The target is a BetI-type transcriptional repressor C-terminal domain-containing protein from Trichococcus.

Target sequence: MLTISFLVPDEMHEDVMQKIYKYIEILTATLGSRFAKQPFRIRAKECALAFVTLLDGLDVQLVYEDSQRYEELQAIVWDIFWKGISL

Starting minibinder: SIFSINSSSTFRFFFTLIIALIASKGASSSVIKAVFKLFQKMLDKMPDKVQALLQSDGNPHEQFKRLFKVLLKERLEVYEEVKEVIEEEDE

Predicted starting complex, target first:
């Protein structure tokens, strides 16, 4: 597994890493809070984790697909996810 | 320590794509700095975008779906900007 920390230039390293942690914290906490406002098949934190995991999985497709196919894949993945967590 | 940070799943594959671009082009130190400045800019904007989209009108399904699409679009846009920065060094 590659880590970004050794690639970040020294003069900007602390700022970049702080922003990465802040972004992750805010995204997962905000998603968890919003998922918690109604019942789903799994716990709100698990919904938030799955959401974030799907974002990361779709990043790989940036290399392989044209923009139309990429948008189609996003729609397919979203439909599966939403149906999977809904009561 | 602060220097030994494992990337979260949120950006692991995105960083792999960035690293592959840097390696394939043999980017200079100045280009690498420019790339990370683009990344810093994206990171600065995302907390406000996340909150705005989840506070917008609409049912929860549409709110989450819209957020999902926006976050993926931002990743695509940064990826394309990185490619442009790297290619500009080649003249």

Every structure and binding verdict here is a prediction drawn from a computed interface, not a measurement.

The binder's Ile19, in helix 1, rests on target Leu7, while its His61, in helix 3, hydrogen-bonds to target Trp78 and touches Trp82. Are Ile19→Phe and His61→Met a help, a hindrance or neither? Neither, as modelled, so the starting design remains the current lead. Phe19 reaches target Ile4 and Val8 instead, and Met61 keeps only Trp82. New hydrophobic contact may offset what is lost.

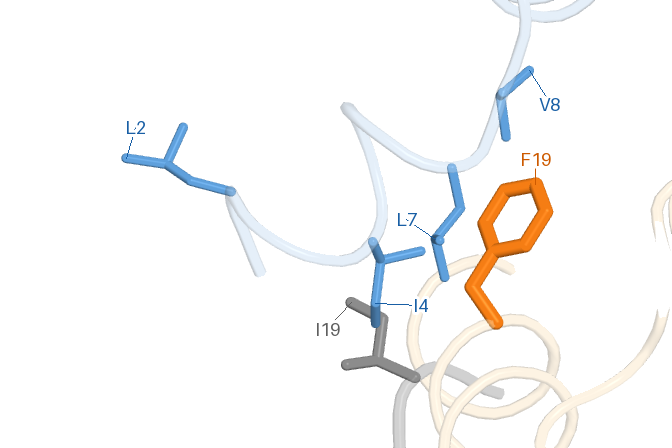
Ile19→Phe near target Ile4, Leu7 and Val8, with the old side chain gray, the new one orange and target residues blue. In every panel, a dashed line is a polar contact in that particular model; a bond that most other predictions lack is treated as absent in the text.

In the binder's opening loop, Ile2 has no lasting partner and Ile5 touches target Tyr21. Would a design with Ile2→Glu and Ile5→Leu outcompete the current lead? Plausibly not; they are predicted to be evenly matched, and the lead stays. Glu2 remains free and Leu5 only grazes target Leu49, suggesting that this loop contributes little.

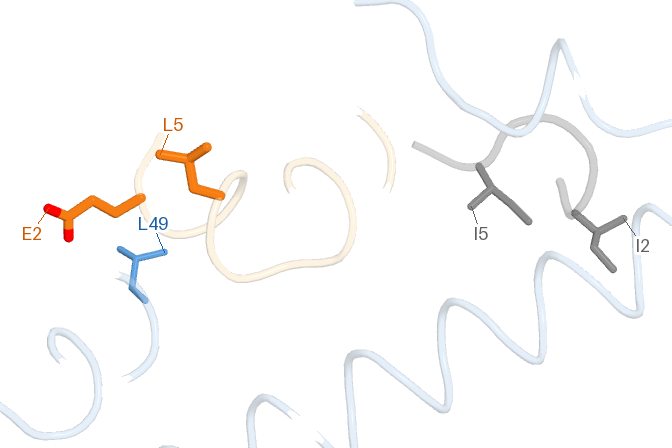
Ile2→Glu and Ile5→Leu, with target Leu49.

Binder Thr10 brushes target Asp56, and Phe15 covers target Ile4 and Ile20. In helix 3, Arg75 meets target Leu55 and pairs with Asp59, while Tyr79 touches target Leu62. Do Thr10→Ser, Phe15→Ser, Arg75→Lys and Tyr79→Phe tend to improve or spoil binding? They seem to do neither in the prediction, and are dropped. Both serines lose touch, but Lys75 forms salt bridges with target Asp56 and Asp59, and Phe79 adds target Val63. Gains in helix 3 may balance losses in helix 1.

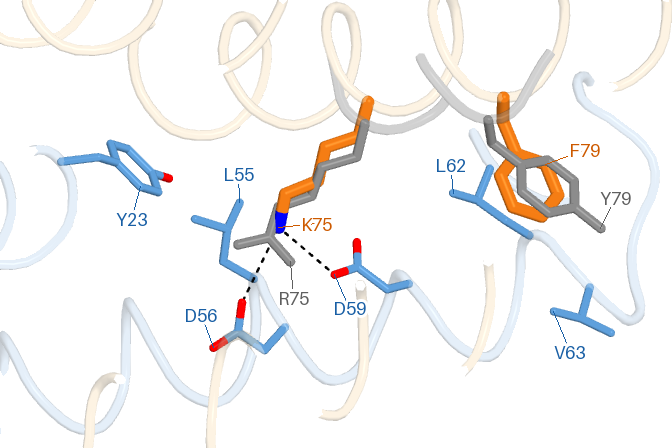
Arg75→Lys and Tyr79→Phe near target Asp56, Asp59, Leu62 and Val63.

Phe36, in binder helix 2, spans target Ile4, Leu7, Val8, Pro9 and Met12. Leu71, in helix 3, sits against target Leu27 and Leu55. Are Phe36→Val and Leu71→Tyr predicted to strengthen or weaken binding? They are predicted to weaken it, and neither is kept. Val36 retains only Val8 and Met12, while Tyr71 trades Leu27 for target Tyr23. Lost coverage or a bulky ring among the leucines could be responsible.

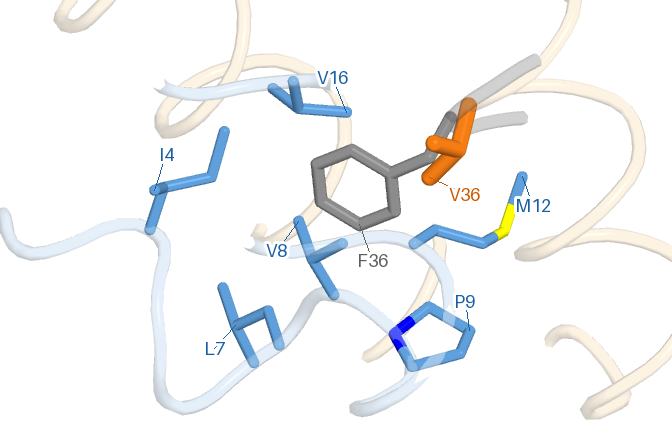
Phe36→Val near target Ile4, Leu7, Val8, Pro9 and Met12.

Binder Lys69 just reaches target Gln74, close to where Leu71 meets the target's leucines. Do Lys69→Tyr and Leu71→Tyr reduce affinity? Yes, predicted affinity falls, so the lead holds. Tyr69 leans on Gln74 and hydrogen-bonds to the target's Ala75 backbone, and Tyr71 touches target Tyr23, Leu27, Phe51 and Leu55. Yet helix 1 loses contacts with target Ile4 and Leu7. Tyr71 is common to both weaker designs, which suggests a poor fit, though it is never tested alone.

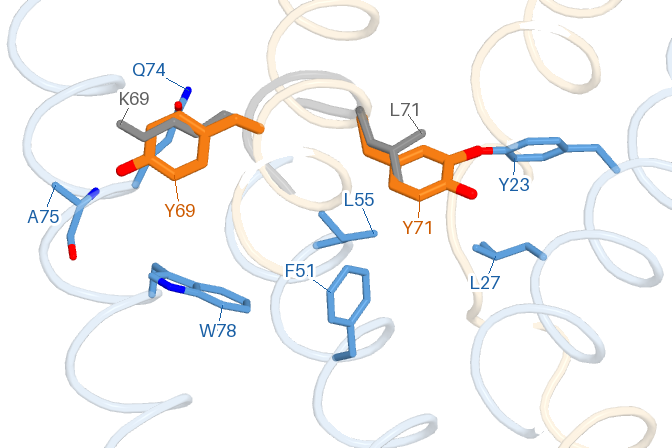
Lys69→Tyr and Leu71→Tyr near target Tyr23, Leu27, Leu55, Gln74 and Ala75.

With binder Ile5 on target Tyr21 and binder Tyr79 on target Leu62, what would you expect Ile5→Val and Tyr79→Lys to do to binding? Probably nothing, by the prediction, and the lead is unchanged. Val5 loses contact. Lys79 still lies along Leu62 and hydrogen-bonds to the backbone of target Leu62 and Glu65, so its long chain and amine may stand in for the ring.

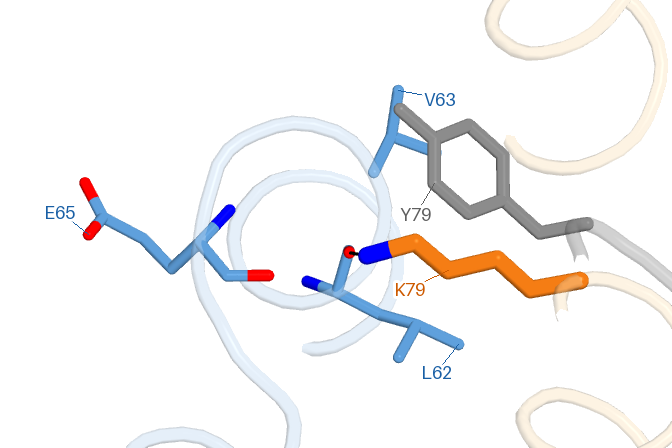
Tyr79→Lys near target Leu62, Val63 and Glu65.

Binder Phe11 touches target Tyr23, and Leu54, in helix 2, touches target Thr30 and Arg34. Leu71 and Arg75 share target Leu55, with Arg75 also pairing with Asp59. What is the verdict on Phe11→Leu, Leu54→Ile, Leu71→Asp and Arg75→Gln? A large predicted hindrance, and all are discarded. The complex cannot be modelled reliably, so the new contacts are unknown. Placing a short acid among leucines while removing a salt bridge is a plausible cause, but no swap is isolated.

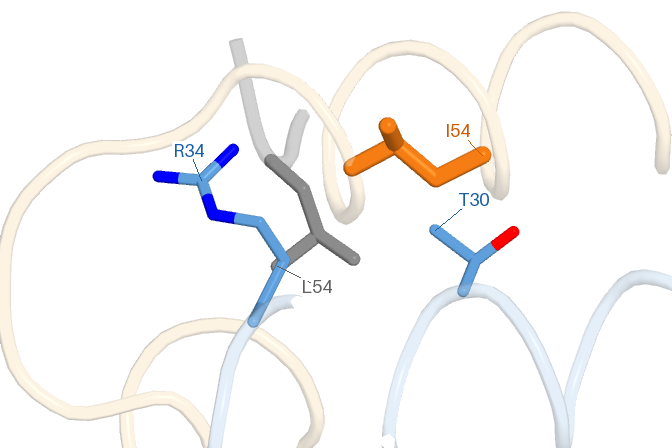
Leu54→Ile, laid onto the earlier design's pose, near target Thr30 and Arg34.

In binder helix 2, Leu43 lies across target Lys19, Ile20 and Tyr23, while in helix 3, Leu76 touches target Leu62. Would Leu43→Trp with Leu76→Glu outcompete the current lead? Plausibly not; the prediction has them level, and the lead stays. Trp43 keeps Lys19 and Tyr23 but gives up Ile20, and Glu76 still touches Leu62. Both sites may be open enough to accept quite different side chains.

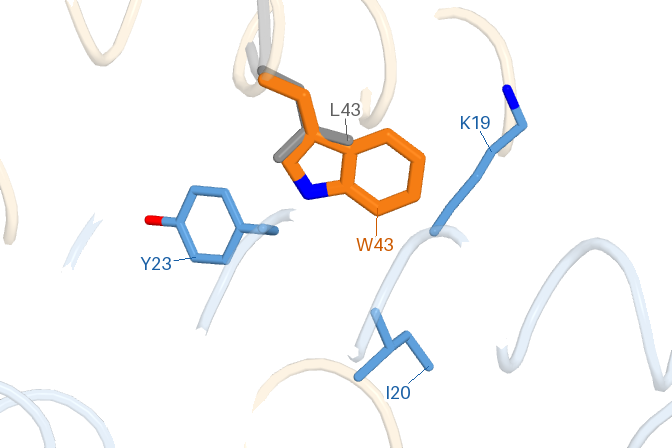
Leu43→Trp near target Lys19, Ile20 and Tyr23.

Binder Phe3 has no regular partner, Arg12 skims target Met1 and Asp56, Leu54 meets target Thr30 and Arg34, and Lys65 lies on target Trp78. Do Phe3→Gln, Arg12→Lys, Leu54→Ala and Lys65→Glu improve or spoil binding? Neither, as computed, and none is carried forward. Gln3 stays free, Lys12 finds target Ile20 and Ile24, and Ala54 keeps only Arg34. Glu65 still touches Trp78, hinting that the carbon chain matters more there than the charge.

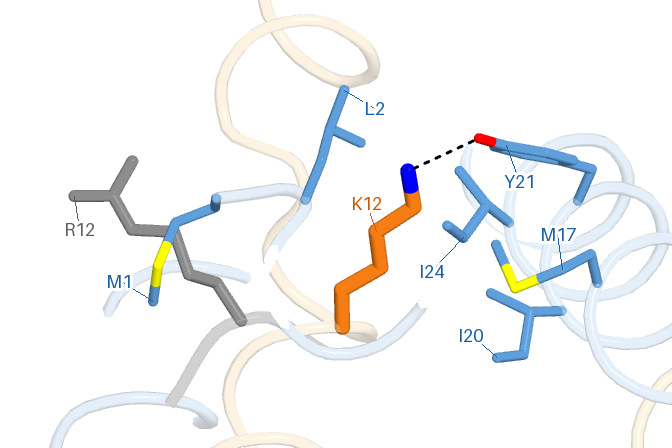
Arg12→Lys near target Met1, Ile20 and Ile24.

In binder helix 1, Phe13 meets target Asp56 and Val60, Phe14 meets target Asp59, and Thr16 grazes target Leu2. Binder Leu71 still rests on target Leu27 and Leu55. Would Phe13→Tyr, Phe14→Met, Thr16→Ile and Leu71→Gln strengthen or weaken binding? Predicted binding stays about the same, as does the lead. Tyr13 disengages, Met14 keeps Asp59, and Ile16 touches target Met1. Gln71 keeps Leu55 and hydrogen-bonds to target Tyr23, so a neutral, flexible polar side chain appears tolerable there.

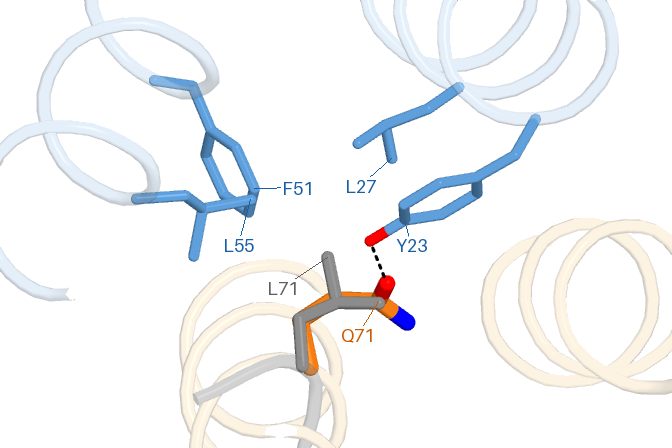
Leu71→Gln near target Tyr23, Leu27 and Leu55.

Binder Leu53 makes no lasting contact. At opposite ends of helix 3, Pro60 touches target Gln38, while Leu76 and Tyr79 touch target Leu62. Do Leu53→Val, Pro60→Glu, Leu76→Lys and Tyr79→Phe reduce affinity? No, predicted affinity rises, and this design becomes the current lead. The binder settles into a different position, with Val53 still free and Glu60 forming a salt bridge to target Arg34. Lys76 keeps Leu62, adds target Tyr70 and hydrogen-bonds to Ser67, while Phe79 adds target Val63. Better anchoring at both ends of the helix may explain the gain, though Phe79 also appeared in an earlier tie.

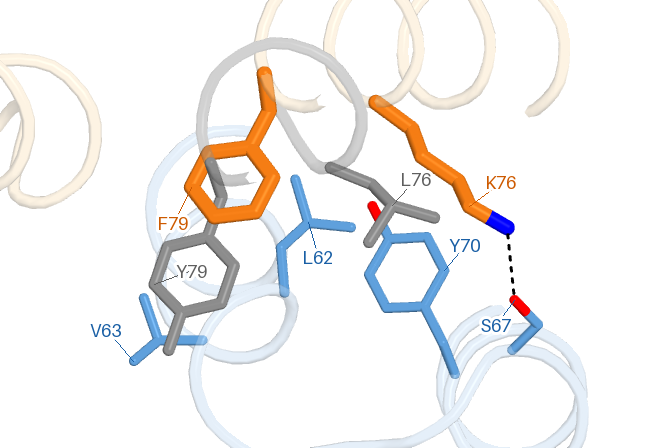
Leu76→Lys and Tyr79→Phe near target Leu62, Val63, Ser67 and Tyr70.

In this lead, binder Phe36 no longer holds the target, while Phe64, in helix 3, sits among target Leu31, Arg34, Phe35, Trp78 and Trp82. What would you expect from Phe36→Val and Phe64→Leu? Probably stronger binding, the prediction says, and both join the current lead. The binder moves again: Val36 meets target Val8, Met12 and Val16, Leu64 keeps Phe35 and the tryptophans, and binder Phe15 gains Val8 and Val16. Smaller side chains may let the helices seat better. Val36 was also in a weaker design, so its value may depend on the pose and accompanying swaps.

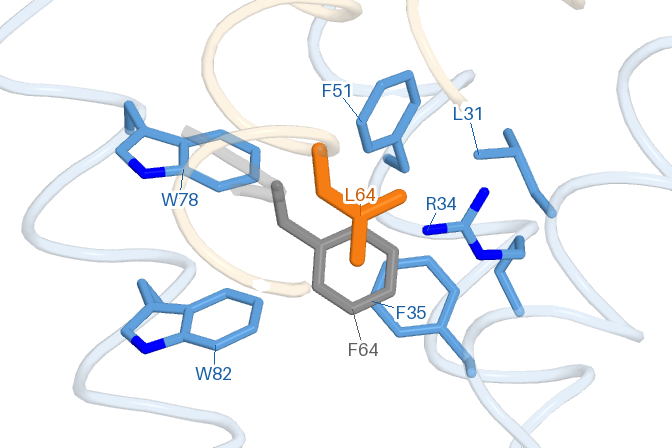
Phe64→Leu near target Leu31, Arg34, Phe35, Trp78 and Trp82.

Binder Phe3 now touches target Leu49, and Phe14 covers target Asp59 and Leu62. Binder Thr10 skims target Ile24, Leu55, Asp56 and Asp59, and Ala20 skims target Leu7. Are Phe3→Trp, Thr10→Leu, Phe14→Asn and Ala20→Met a help or a hindrance? Neither, really, as modelled, so the lead stands. Trp3 keeps Leu49 and Leu10 finds target Tyr21, while Asn14 only brushes the target's aspartates and Met20 its Leu2. Helix 1 again seems able to trade contacts at little cost.

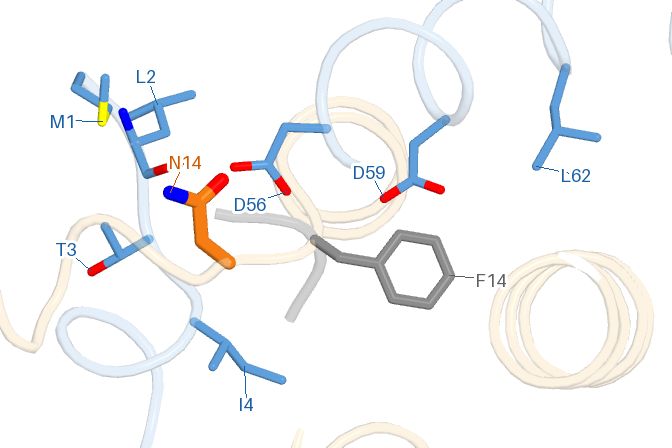
Phe14→Asn near target Asp56, Asp59 and Leu62.

Binder Leu54 lies against target Arg34, with a backbone hydrogen bond too, and His61 hydrogen-bonds to target Trp78 beside Trp82. Would Leu54→Gln with His61→Leu outcompete the current lead? No, it is predicted to lose, and is set aside. Gln54 moves to target Thr30, and Leu61 touches both tryptophans without a hydrogen bond. Losing these bonds together may be the cost, since the earlier Met61 design gave up the Trp78 bond and still tied.

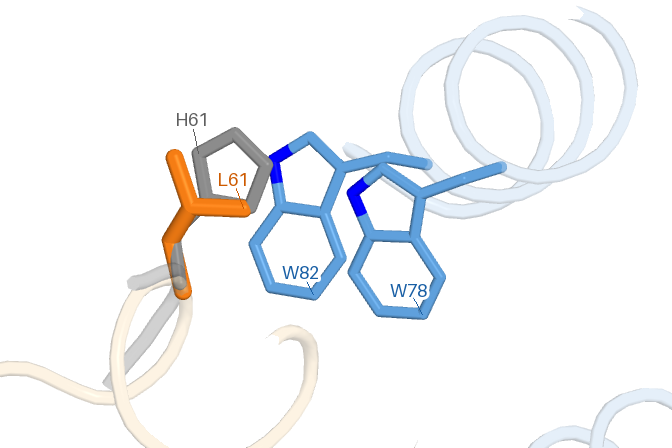
His61→Leu near target Trp78 and Trp82.

Binder Ser8 is free, Thr16 grazes target Ile4, Met46 touches target Tyr23, and Glu60 pairs with target Arg34 and Lys37. Do Ser8→Asn, Thr16→Ile, Met46→Ile and Glu60→Ile tend to improve or spoil binding? They are predicted to do neither, leaving the lead in place. Asn8 reaches target Ile24, Ile16 brushes target Leu2 and Leu7, and Ile46 keeps Tyr23. Ile60 touches Lys37 but cannot form salt bridges. Those bridges may be worth little, or new helix 2 contacts with target Ile26 and Thr30 may compensate.

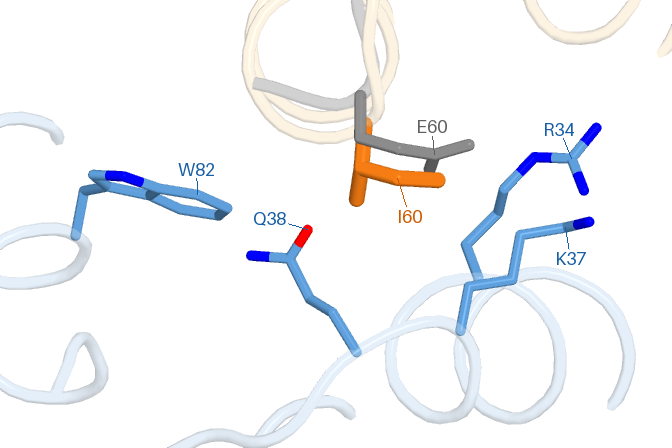
Glu60→Ile near target Arg34 and Lys37.

Binder Ala20 skims target Leu7, and Leu54 holds target Arg34. Binder Leu71 sits among target Leu27, Phe51 and Leu55, and Leu72 among target Leu55, Leu58 and Gln74. Would Ala20→Asp, Leu54→Val, Leu71→Lys and Leu72→Tyr strengthen or weaken binding? They are predicted to weaken it, and are not kept. Val54 retains Arg34, and Asp20, Lys71 and Tyr72 hydrogen-bond to target Thr3, Tyr23 and Glu71 respectively. However, Lys71 leaves Leu27 and Phe51, and Tyr72 leaves Leu55 and Leu58. The new polar bonds probably cannot repay that lost hydrophobic fit.

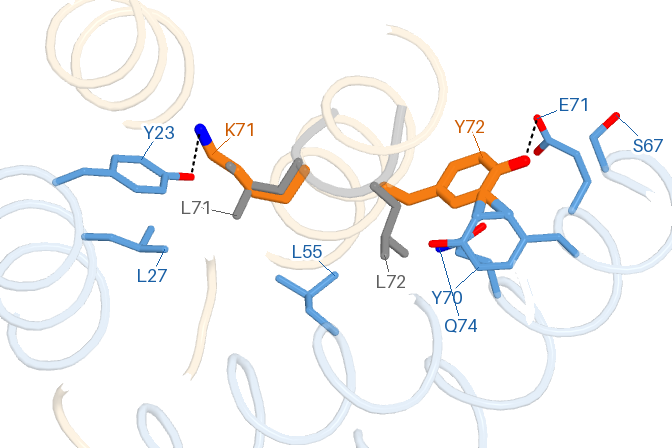
Leu71→Lys and Leu72→Tyr near target Tyr23, Leu27, Leu55, Glu71 and Gln74.

The best design overall, predicted to bind more strongly than the start, carries Phe36→Val, Leu53→Val, Pro60→Glu, Phe64→Leu, Leu76→Lys and Tyr79→Phe.

Final sequence: SIFSINSSSTFRFFFTLIIALIASKGASSSVIKAVVKLFQKMLDKMPDKVQAVLQSDGNEHEQLKRLFKVLLKERKEVFEEVKEVIEEEDE

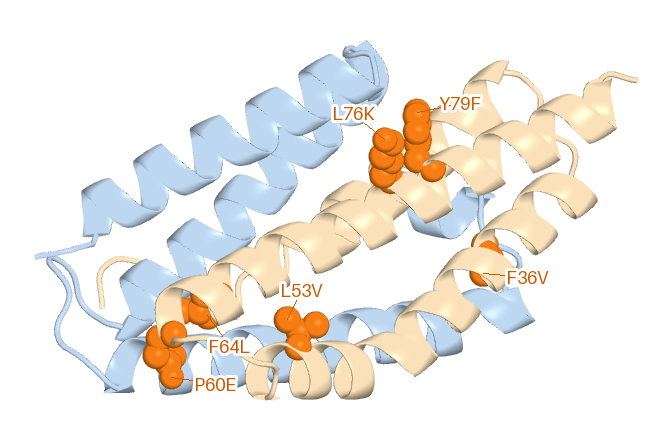
The final complex, with the target pale blue, the binder pale orange and the changed side chains as orange spheres.

What does this target want from a binder? The predictions favor a hydrophobic face on helix 3, with binder Leu64, Leu67, Phe68, Leu71 and Leu72 covering target Leu27, Phe35, Phe51, Leu55, Leu58 and Trp78. Binder Phe15, Val36 and Leu43 cover another patch around target Val8, Val16 and Ile20. Fit appears to matter more than size, since the smaller residues at 36 and 64 do better as a pair.

Around these patches, the best design places a positive charge at binder position 75 for target Asp59, Lys76 by target Ser67 and Tyr70, and Phe79 over target Leu62 and Val63. Binder Glu60 complements target Arg34 and Lys37, though it appears replaceable. The opening loop and much of helix 1 seem forgiving.

Although every swap is judged alongside others, the predictions argue against tyrosine or a charge at binder position 71, against trading hydrophobic fit at 71 and 72 for hydrogen bonds, and against losing the hydrogen bonds from 54 and 61 together.